# Shaping a nanobody against an F420-dependent oxidoreductase

The surface covered by this nanobody combined a positively charged patch with a stretch of methionines and other nonpolar side chains, many of them on loops. It belonged to a bacterial TIGR03618 family F420-dependent PPOX class oxidoreductase. All structures here were predicted, and every binding outcome was computed from them rather than measured.

Target sequence: MKTQIPDSVKPWFDAPEFATIATMLPDGQPHLSVVWVERDGDELLVSTVKGRRKHLNIEKNSKVTLLVYPKEAPYSYVEVRGTATMTEEGGRELIDRAAKAYMDLDRYPMDDGTDNVRVVVRITPKKIVTLLR

Starting nanobody: EVQLVESGGGVVQPGGSLRLSCAASGFSFRWIVMYWYRQAAGIERELIASIGIDGGTDYVDSVKGRFTISRDNSENTMYLQMNSLRAEDTGLYYCAAGDELDDEPHANYWGQGTLVTVSS

Here is the predicted structure of the unmutated complex.
Amino acid sequence: MKTQIPDSVKPWFDAPEFATIATMLPDGQPHLSVVWVERDGDELLVSTVKGRRKHLNIEKNSKVTLLVYPKEAPYSYVEVRGTATMTEEGGRELIDRAAKAYMDLDRYPMDDGTDNVRVVVRITPKKIVTLLR
Amino acid sequence: EVQLVESGGGVVQPGGSLRLSCAASGFSFRWIVMYWYRQAAGIERELIASIGIDGGTDYVDSVKGRFTISRDNSENTMYLQMNSLRAEDTGLYYCAAGDELDDEPHANYWGQGTLVTVSS
Repeated sequence: MKTQIPDSVKPWFDAPEFATIATMLPDGQPHLSVVWVERDGDELLVSTVKGRRKHLNIEKNSKVTLLVYPKEAPYSYVEVRGTATMTEEGGRELIDRAAKAYMDLDRYPMDDGTDNVRVVVRITPKKIVTLLR
Repeated sequence: EVQLVESGGGVVQPGGSLRLSCAASGFSFRWIVMYWYRQAAGIERELIASIGIDGGTDYVDSVKGRFTISRDNSENTMYLQMNSLRAEDTGLYYCAAGDELDDEPHANYWGQGTLVTVSS
């Protein structure tokens, strides 16, 4: 049974807004970072690179939490608690779509000439908490 | 593609100043987080300063107040103004660039380095 993203906050994931993702370090400390996010129905997609901290953290502990709020109204927010799966399939396509959404570029330019392997992090919500003001 | 070229290194006496430049060719800075790293002999490269796409800056404690990172987006150039130089500032200084939303500083691209020597 899938947890649904409320219609009232879907625009924040389509706008798009910036998101903060929490993953767990090996010592149990939460690790926070700002990410680009894409909504796929009631699931959320985040791009990372194989070997980056969030990739390593999710490999060890698939529980993630994501926080989104509109910058112009920061007293309203949505927290998504869920689990993540990861795949390399579609990784180039995801970062290119994100570059269009966030940078207005048809192609993400910062992987060219690198050994980067793009990874799709797919977050399946288990609990969604909203505060709308 | 990103190409990074440092310049401005040299020999200077303690208490002196140098200004390093990093020219990025072929694109604008608005999508690039830029870094200065330094490497003393026998030591791993250390991140010493960063400047984000919105102009925000950060420094390690050992250079804070003496070094100033800046960028000129119209010239696609980053700078490091180094004042009150000390012998421990001697090393190779590298310009670096990384992903704009990395969860840790992560250099995808590196310059060749410019040598700074602080000696009497």

Residues are numbered sequentially along each chain, not by an antibody scheme. Each design was made from, and compared with, the best one so far, called the incumbent.

## CDR3 and the basic patch

The first design changed Asp102 to Ala and Asn108 to Asp in CDR3, the binder's third binding loop. Asp102 had formed a salt bridge with target Arg52, while Asn108 had hydrogen-bonded to that arginine and the backbone of target Met110. With both mutations in place, predicted binding rose, and this design became the incumbent. Ala102 only grazed Arg52, while Asp108 took up the salt bridge and rested against target Thr114. The charge may have been better placed there, though this comparison could not apportion credit.

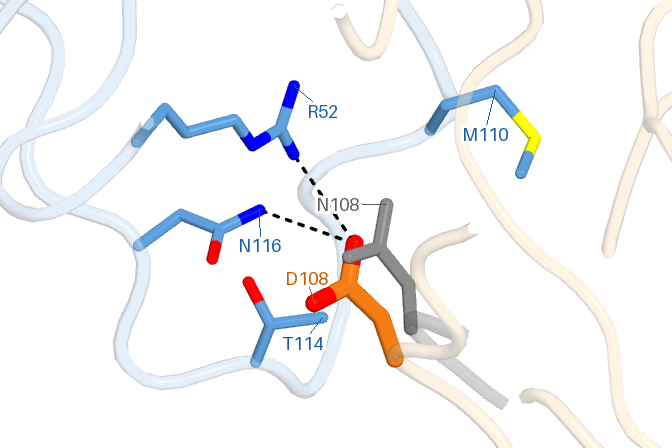
Asn108 to Asp near target Arg52, Met110, Thr114 and Asn116, with the old side chain gray, the new one orange and target residues blue. In every panel, a dashed line is a polar contact in that particular model; the description keeps to bonds found in a majority of the models.

Next, binder Ala102, at the fringe of target Arg52, went back to Asp. The substitution reduced predicted affinity for the target, so alanine stayed. Asp102 regained its salt bridge, and the contacts therefore did not explain the loss. Perhaps another acid was unwelcome in an already acidic loop.

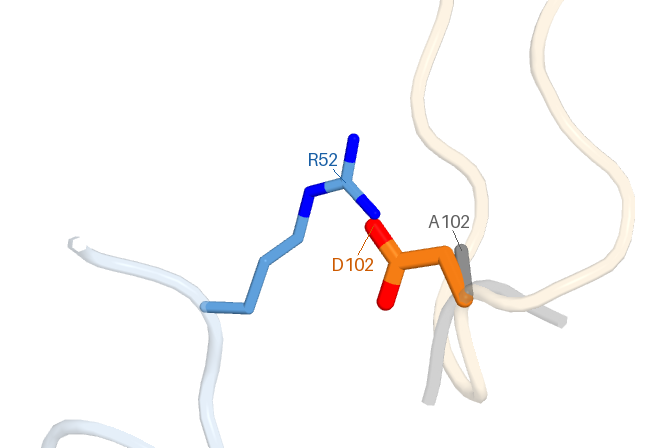
Ala102 to Asp beside target Arg52.

Another design combined Glu104 to Trp with Asp108 to Phe. Glu104 had only brushed target Arg53, whereas Asp108 had paired with target Arg52. The variant probably bound far less strongly, by prediction, and was dropped. It could not be placed reliably on the target, leaving the role of each aromatic ring unclear.

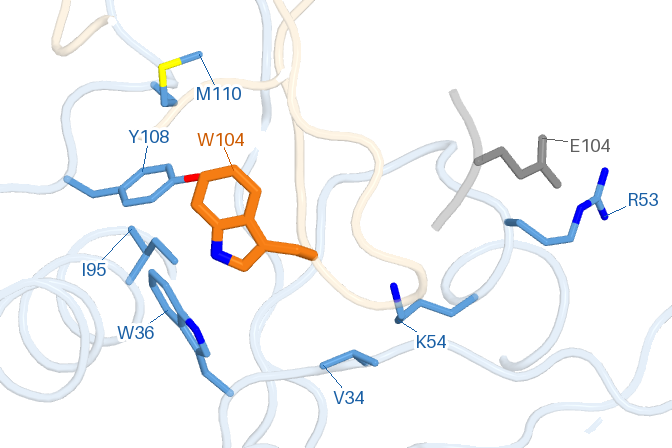
Glu104 to Trp, laid onto the earlier design's pose, with target residues including Trp36, Arg53 and Lys54.

## The nonpolar stretch and the three binding loops

In CDR1, Ser28 to Ile replaced a side chain that scarcely reached target Leu105 and Pro109. When this mutation went into the binder, computed affinity rose, and Ile28 was carried forward. It nestled against both residues, probably burying nonpolar surface that the small, polar serine had left exposed.

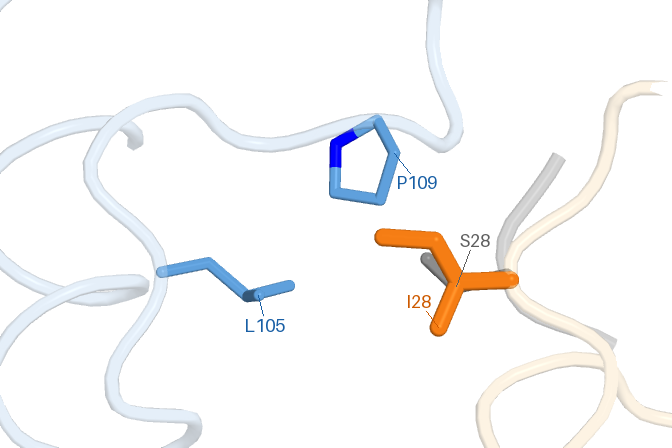
Ser28 to Ile beside target Leu105 and Pro109.

Gly52 to Asp in CDR2 came together with Asp108 to Leu in CDR3. The glycine had made no lasting contact, while Asp108 had engaged target Arg52, Thr114 and, by now, Asn116. With this pair, the modelled association seemed to deteriorate sharply, and the incumbent stood. No dependable arrangement emerged, and either mutation could have contributed.

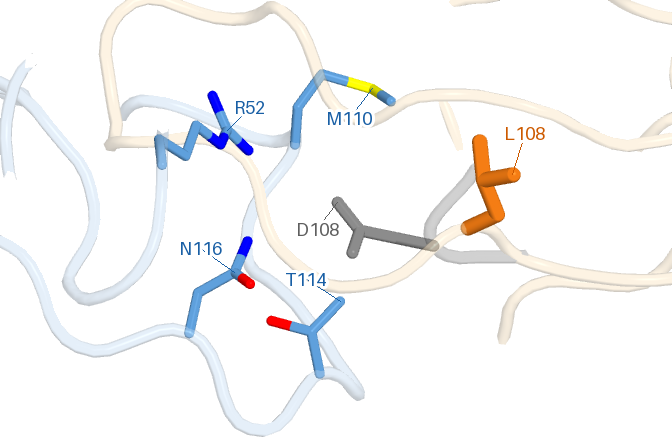
Asp108 to Leu with target Arg52, Met110, Thr114 and Asn116.

Trp31 to Val removed a CDR1 ring that had lain against target Met103. There was reason to expect that this made binding weaker, so tryptophan remained. Valine still touched Met103 and also reached target Leu105, while binder Phe27 met target Met110. These additions apparently did not replace the broad face of the ring.

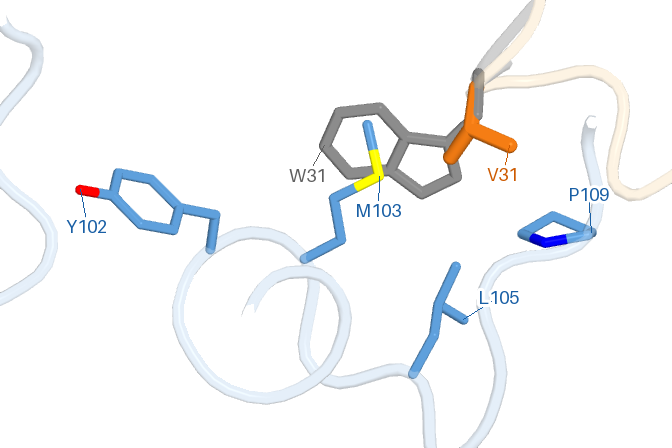
Trp31 to Val near target Tyr102, Met103, Leu105 and Pro109.

## The middle of CDR3

Leu101 to Trp was paired with Asp103 to Tyr. Leu101 had leaned on target Trp36. Asp103 had sat against target His31, hydrogen-bonded to the backbone of Arg53 and Lys54, and formed a salt bridge with that lysine. With both mutations in place, predicted binding fell steeply, and neither was kept. The model gave no trustworthy placement. Added bulk or the loss of the aspartate's polar bonds could have been responsible.

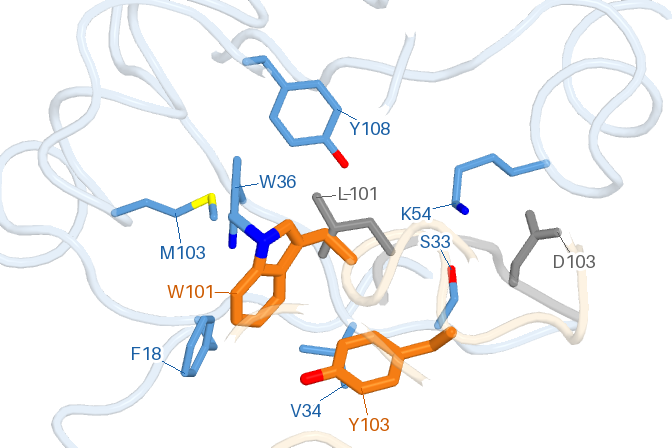
Leu101 to Trp and Asp103 to Tyr among target residues including Phe18, Trp36 and Lys54.

Leu101 to Gln altered only the binder residue lying on target Trp36. The substitution was about neutral for predicted affinity, and the incumbent kept leucine. Glutamine preserved the packing and added a hydrogen bond to the Trp36 backbone, which may merely have repaid the cost of taking its amide out of water.

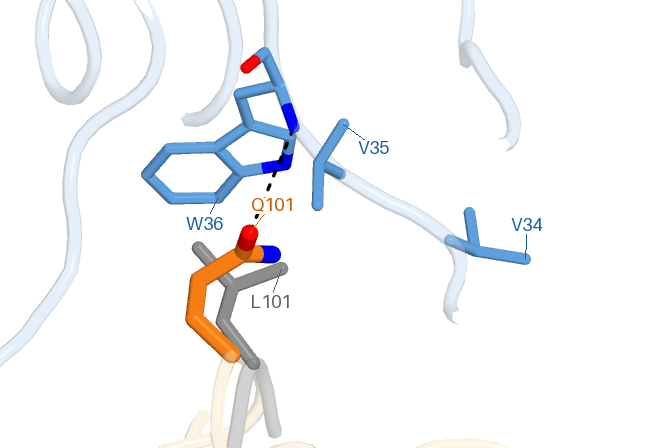
Leu101 to Gln beside target Val34, Val35 and Trp36.

## Around target Met110 and Thr114

Asp108 to Leu was then made alone, replacing the binder's partner for target Arg52, Thr114 and Asn116. The prediction was that this variant probably bound far less strongly, and it was set aside. No reliable complex was available to inspect, but leucine can form neither a salt bridge nor side-chain hydrogen bonds. This mutation alone could have accounted for the earlier result with Gly52 to Asp.

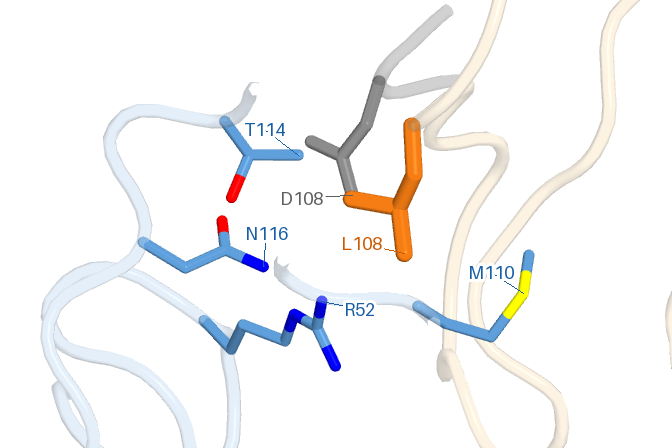
Asp108 to Leu near target Arg52, Met110, Thr114 and Asn116.

Tyr109 to Arg changed the neighboring binder residue, which had packed against target Met110 and Thr114 and hydrogen-bonded to the backbone of Met110 and Asp112. When arginine went in, computed affinity fell greatly, so tyrosine was retained. Only the Asp112 bond survived, and binder Ile28 and Asp99 also lost some packing. The ring seemed to help seat the binder on this target loop.

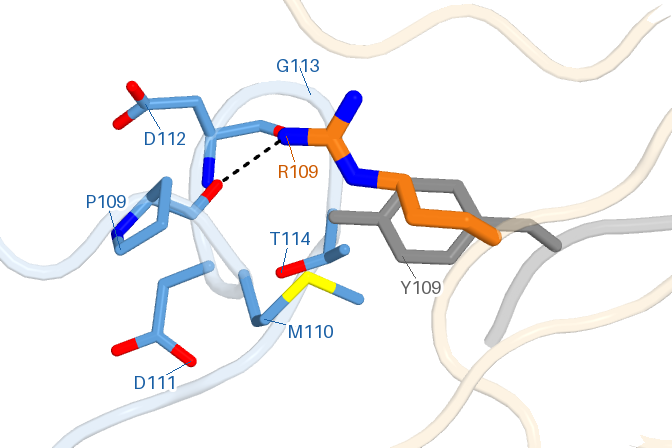
Tyr109 to Arg along the target loop from Pro109 to Thr114.

Asp108 to His put a polar ring where the binder's acid had met target Arg52, Thr114 and Asn116. With histidine, the modelled association seemed to deteriorate severely, and aspartate stayed. Again no convincing placement emerged. Taken with leucine, this suggested that the site preferred a compact, acidic side chain.

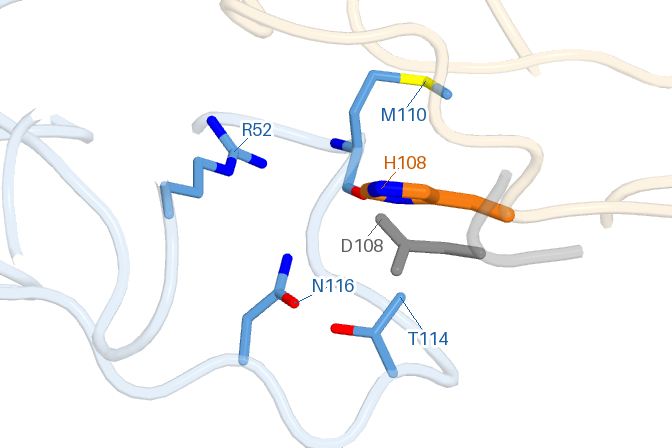
Asp108 to His near target Arg52, Met110, Thr114 and Asn116.

Ile32 to Val shortened a CDR1 side chain resting on target Met110. The calculation gave reason to expect weaker binding, and isoleucine was kept. Valine touched the same methionine, so the contacts offered no clear cause, though the fit may have been looser.

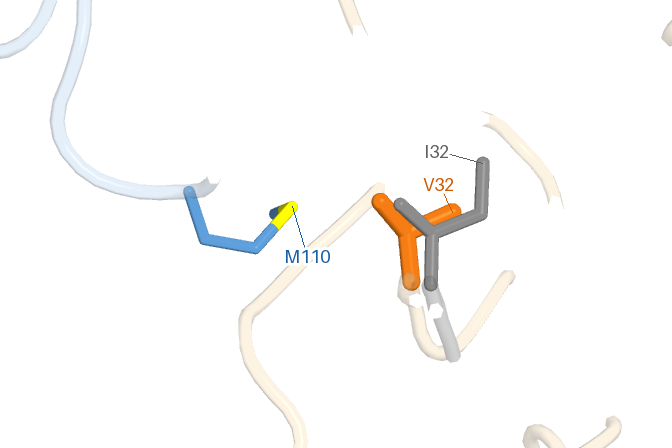
Ile32 to Val beside target Met110.

## Between target Arg52 and Tyr108

Asp99 to Ser removed a CDR3 charge that had formed salt bridges with target Arg52 and Arg118, next to target Met110 and the like-charged Asp111. With serine in place, predicted binding fell, and the incumbent was unchanged. Ser99 hydrogen-bonded to target Tyr108, but both bridges vanished, as did the contact between binder Ile28 and target Pro109. Attraction to the arginines had probably outweighed repulsion from Asp111.

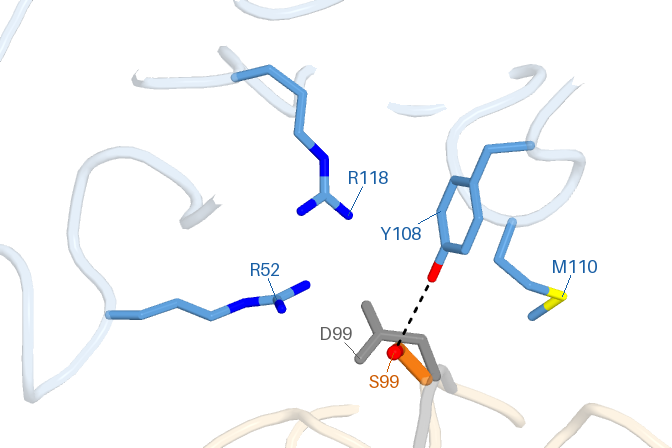
Asp99 to Ser among target Arg52, Tyr108, Met110 and Arg118.

His106 to Arg changed a CDR3 residue in glancing contact with target Arg52. The substitution reduced computed affinity and was not adopted. The two arginines pressed together, and binder Asp108 lost touch with target Thr114 and Asn116. Repulsion between positive charges was a likely cause.

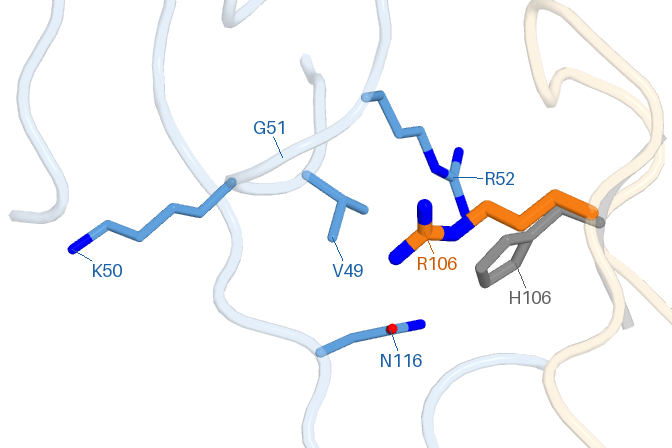
His106 to Arg near target Lys50, Arg52 and Asn116.

Glu100 to Pro replaced a CDR3 residue that had no consistent target contact in the incumbent. The variant probably bound more strongly, according to the model, and became the incumbent. Proline only skimmed target Met103, Tyr108 and Met110, but binder Asp99 gained packing against target Arg52 and Tyr108. Binder Asp108, meanwhile, lost its salt bridge and its hydrogen bond to target Asn116, so those bonds alone may not explain that position's sensitivity. Proline may have helped by stiffening the loop or removing an unpaired charge.

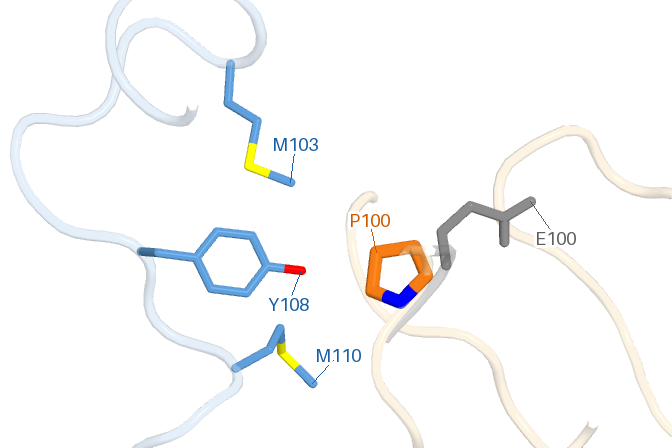
Glu100 to Pro near target Met103, Tyr108 and Met110.

## The whole interface

That design was the best overall, carrying Ser28 to Ile, Glu100 to Pro, Asp102 to Ala and Asn108 to Asp. Its predicted binding was far better than that of the start, and its interface was modelled with moderate confidence.

Final nanobody: EVQLVESGGGVVQPGGSLRLSCAASGFIFRWIVMYWYRQAAGIERELIASIGIDGGTDYVDSVKGRFTISRDNSENTMYLQMNSLRAEDTGLYYCAAGDPLADEPHADYWGQGTLVTVSS

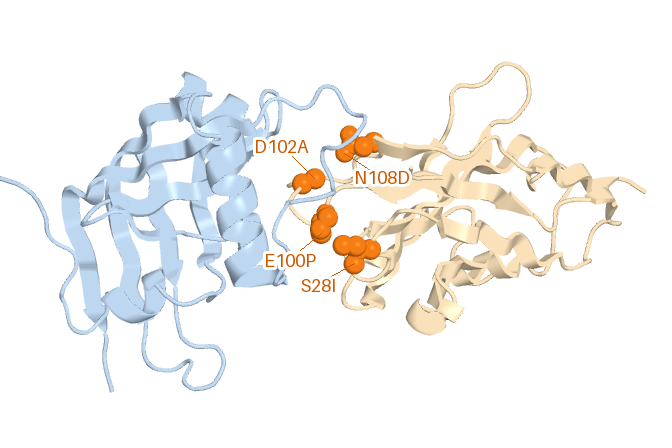
The final complex, with the target pale blue, the binder pale orange and side chains that differ from the start as orange spheres.

The predictions favored substantial nonpolar side chains in CDR1, with Ile28, Trp31 and Ile32 covering target Leu105, Met103 and Met110, respectively. In CDR3 they favored Tyr109 against the target's Met110 loop, an acid at 99 facing target Arg52 and Arg118, and a compact aspartate at 108. Binder Asp103 made close polar contacts with target Arg53 and Lys54, although it was never changed alone.

Acids were not preferred everywhere: proline fared better at binder position 100 and alanine at 102, while 101 accepted leucine or glutamine. The predictions argued against shrinking 31 or 32 to valine, placing arginine at 106 or 109, and giving 108 a larger, uncharged side chain.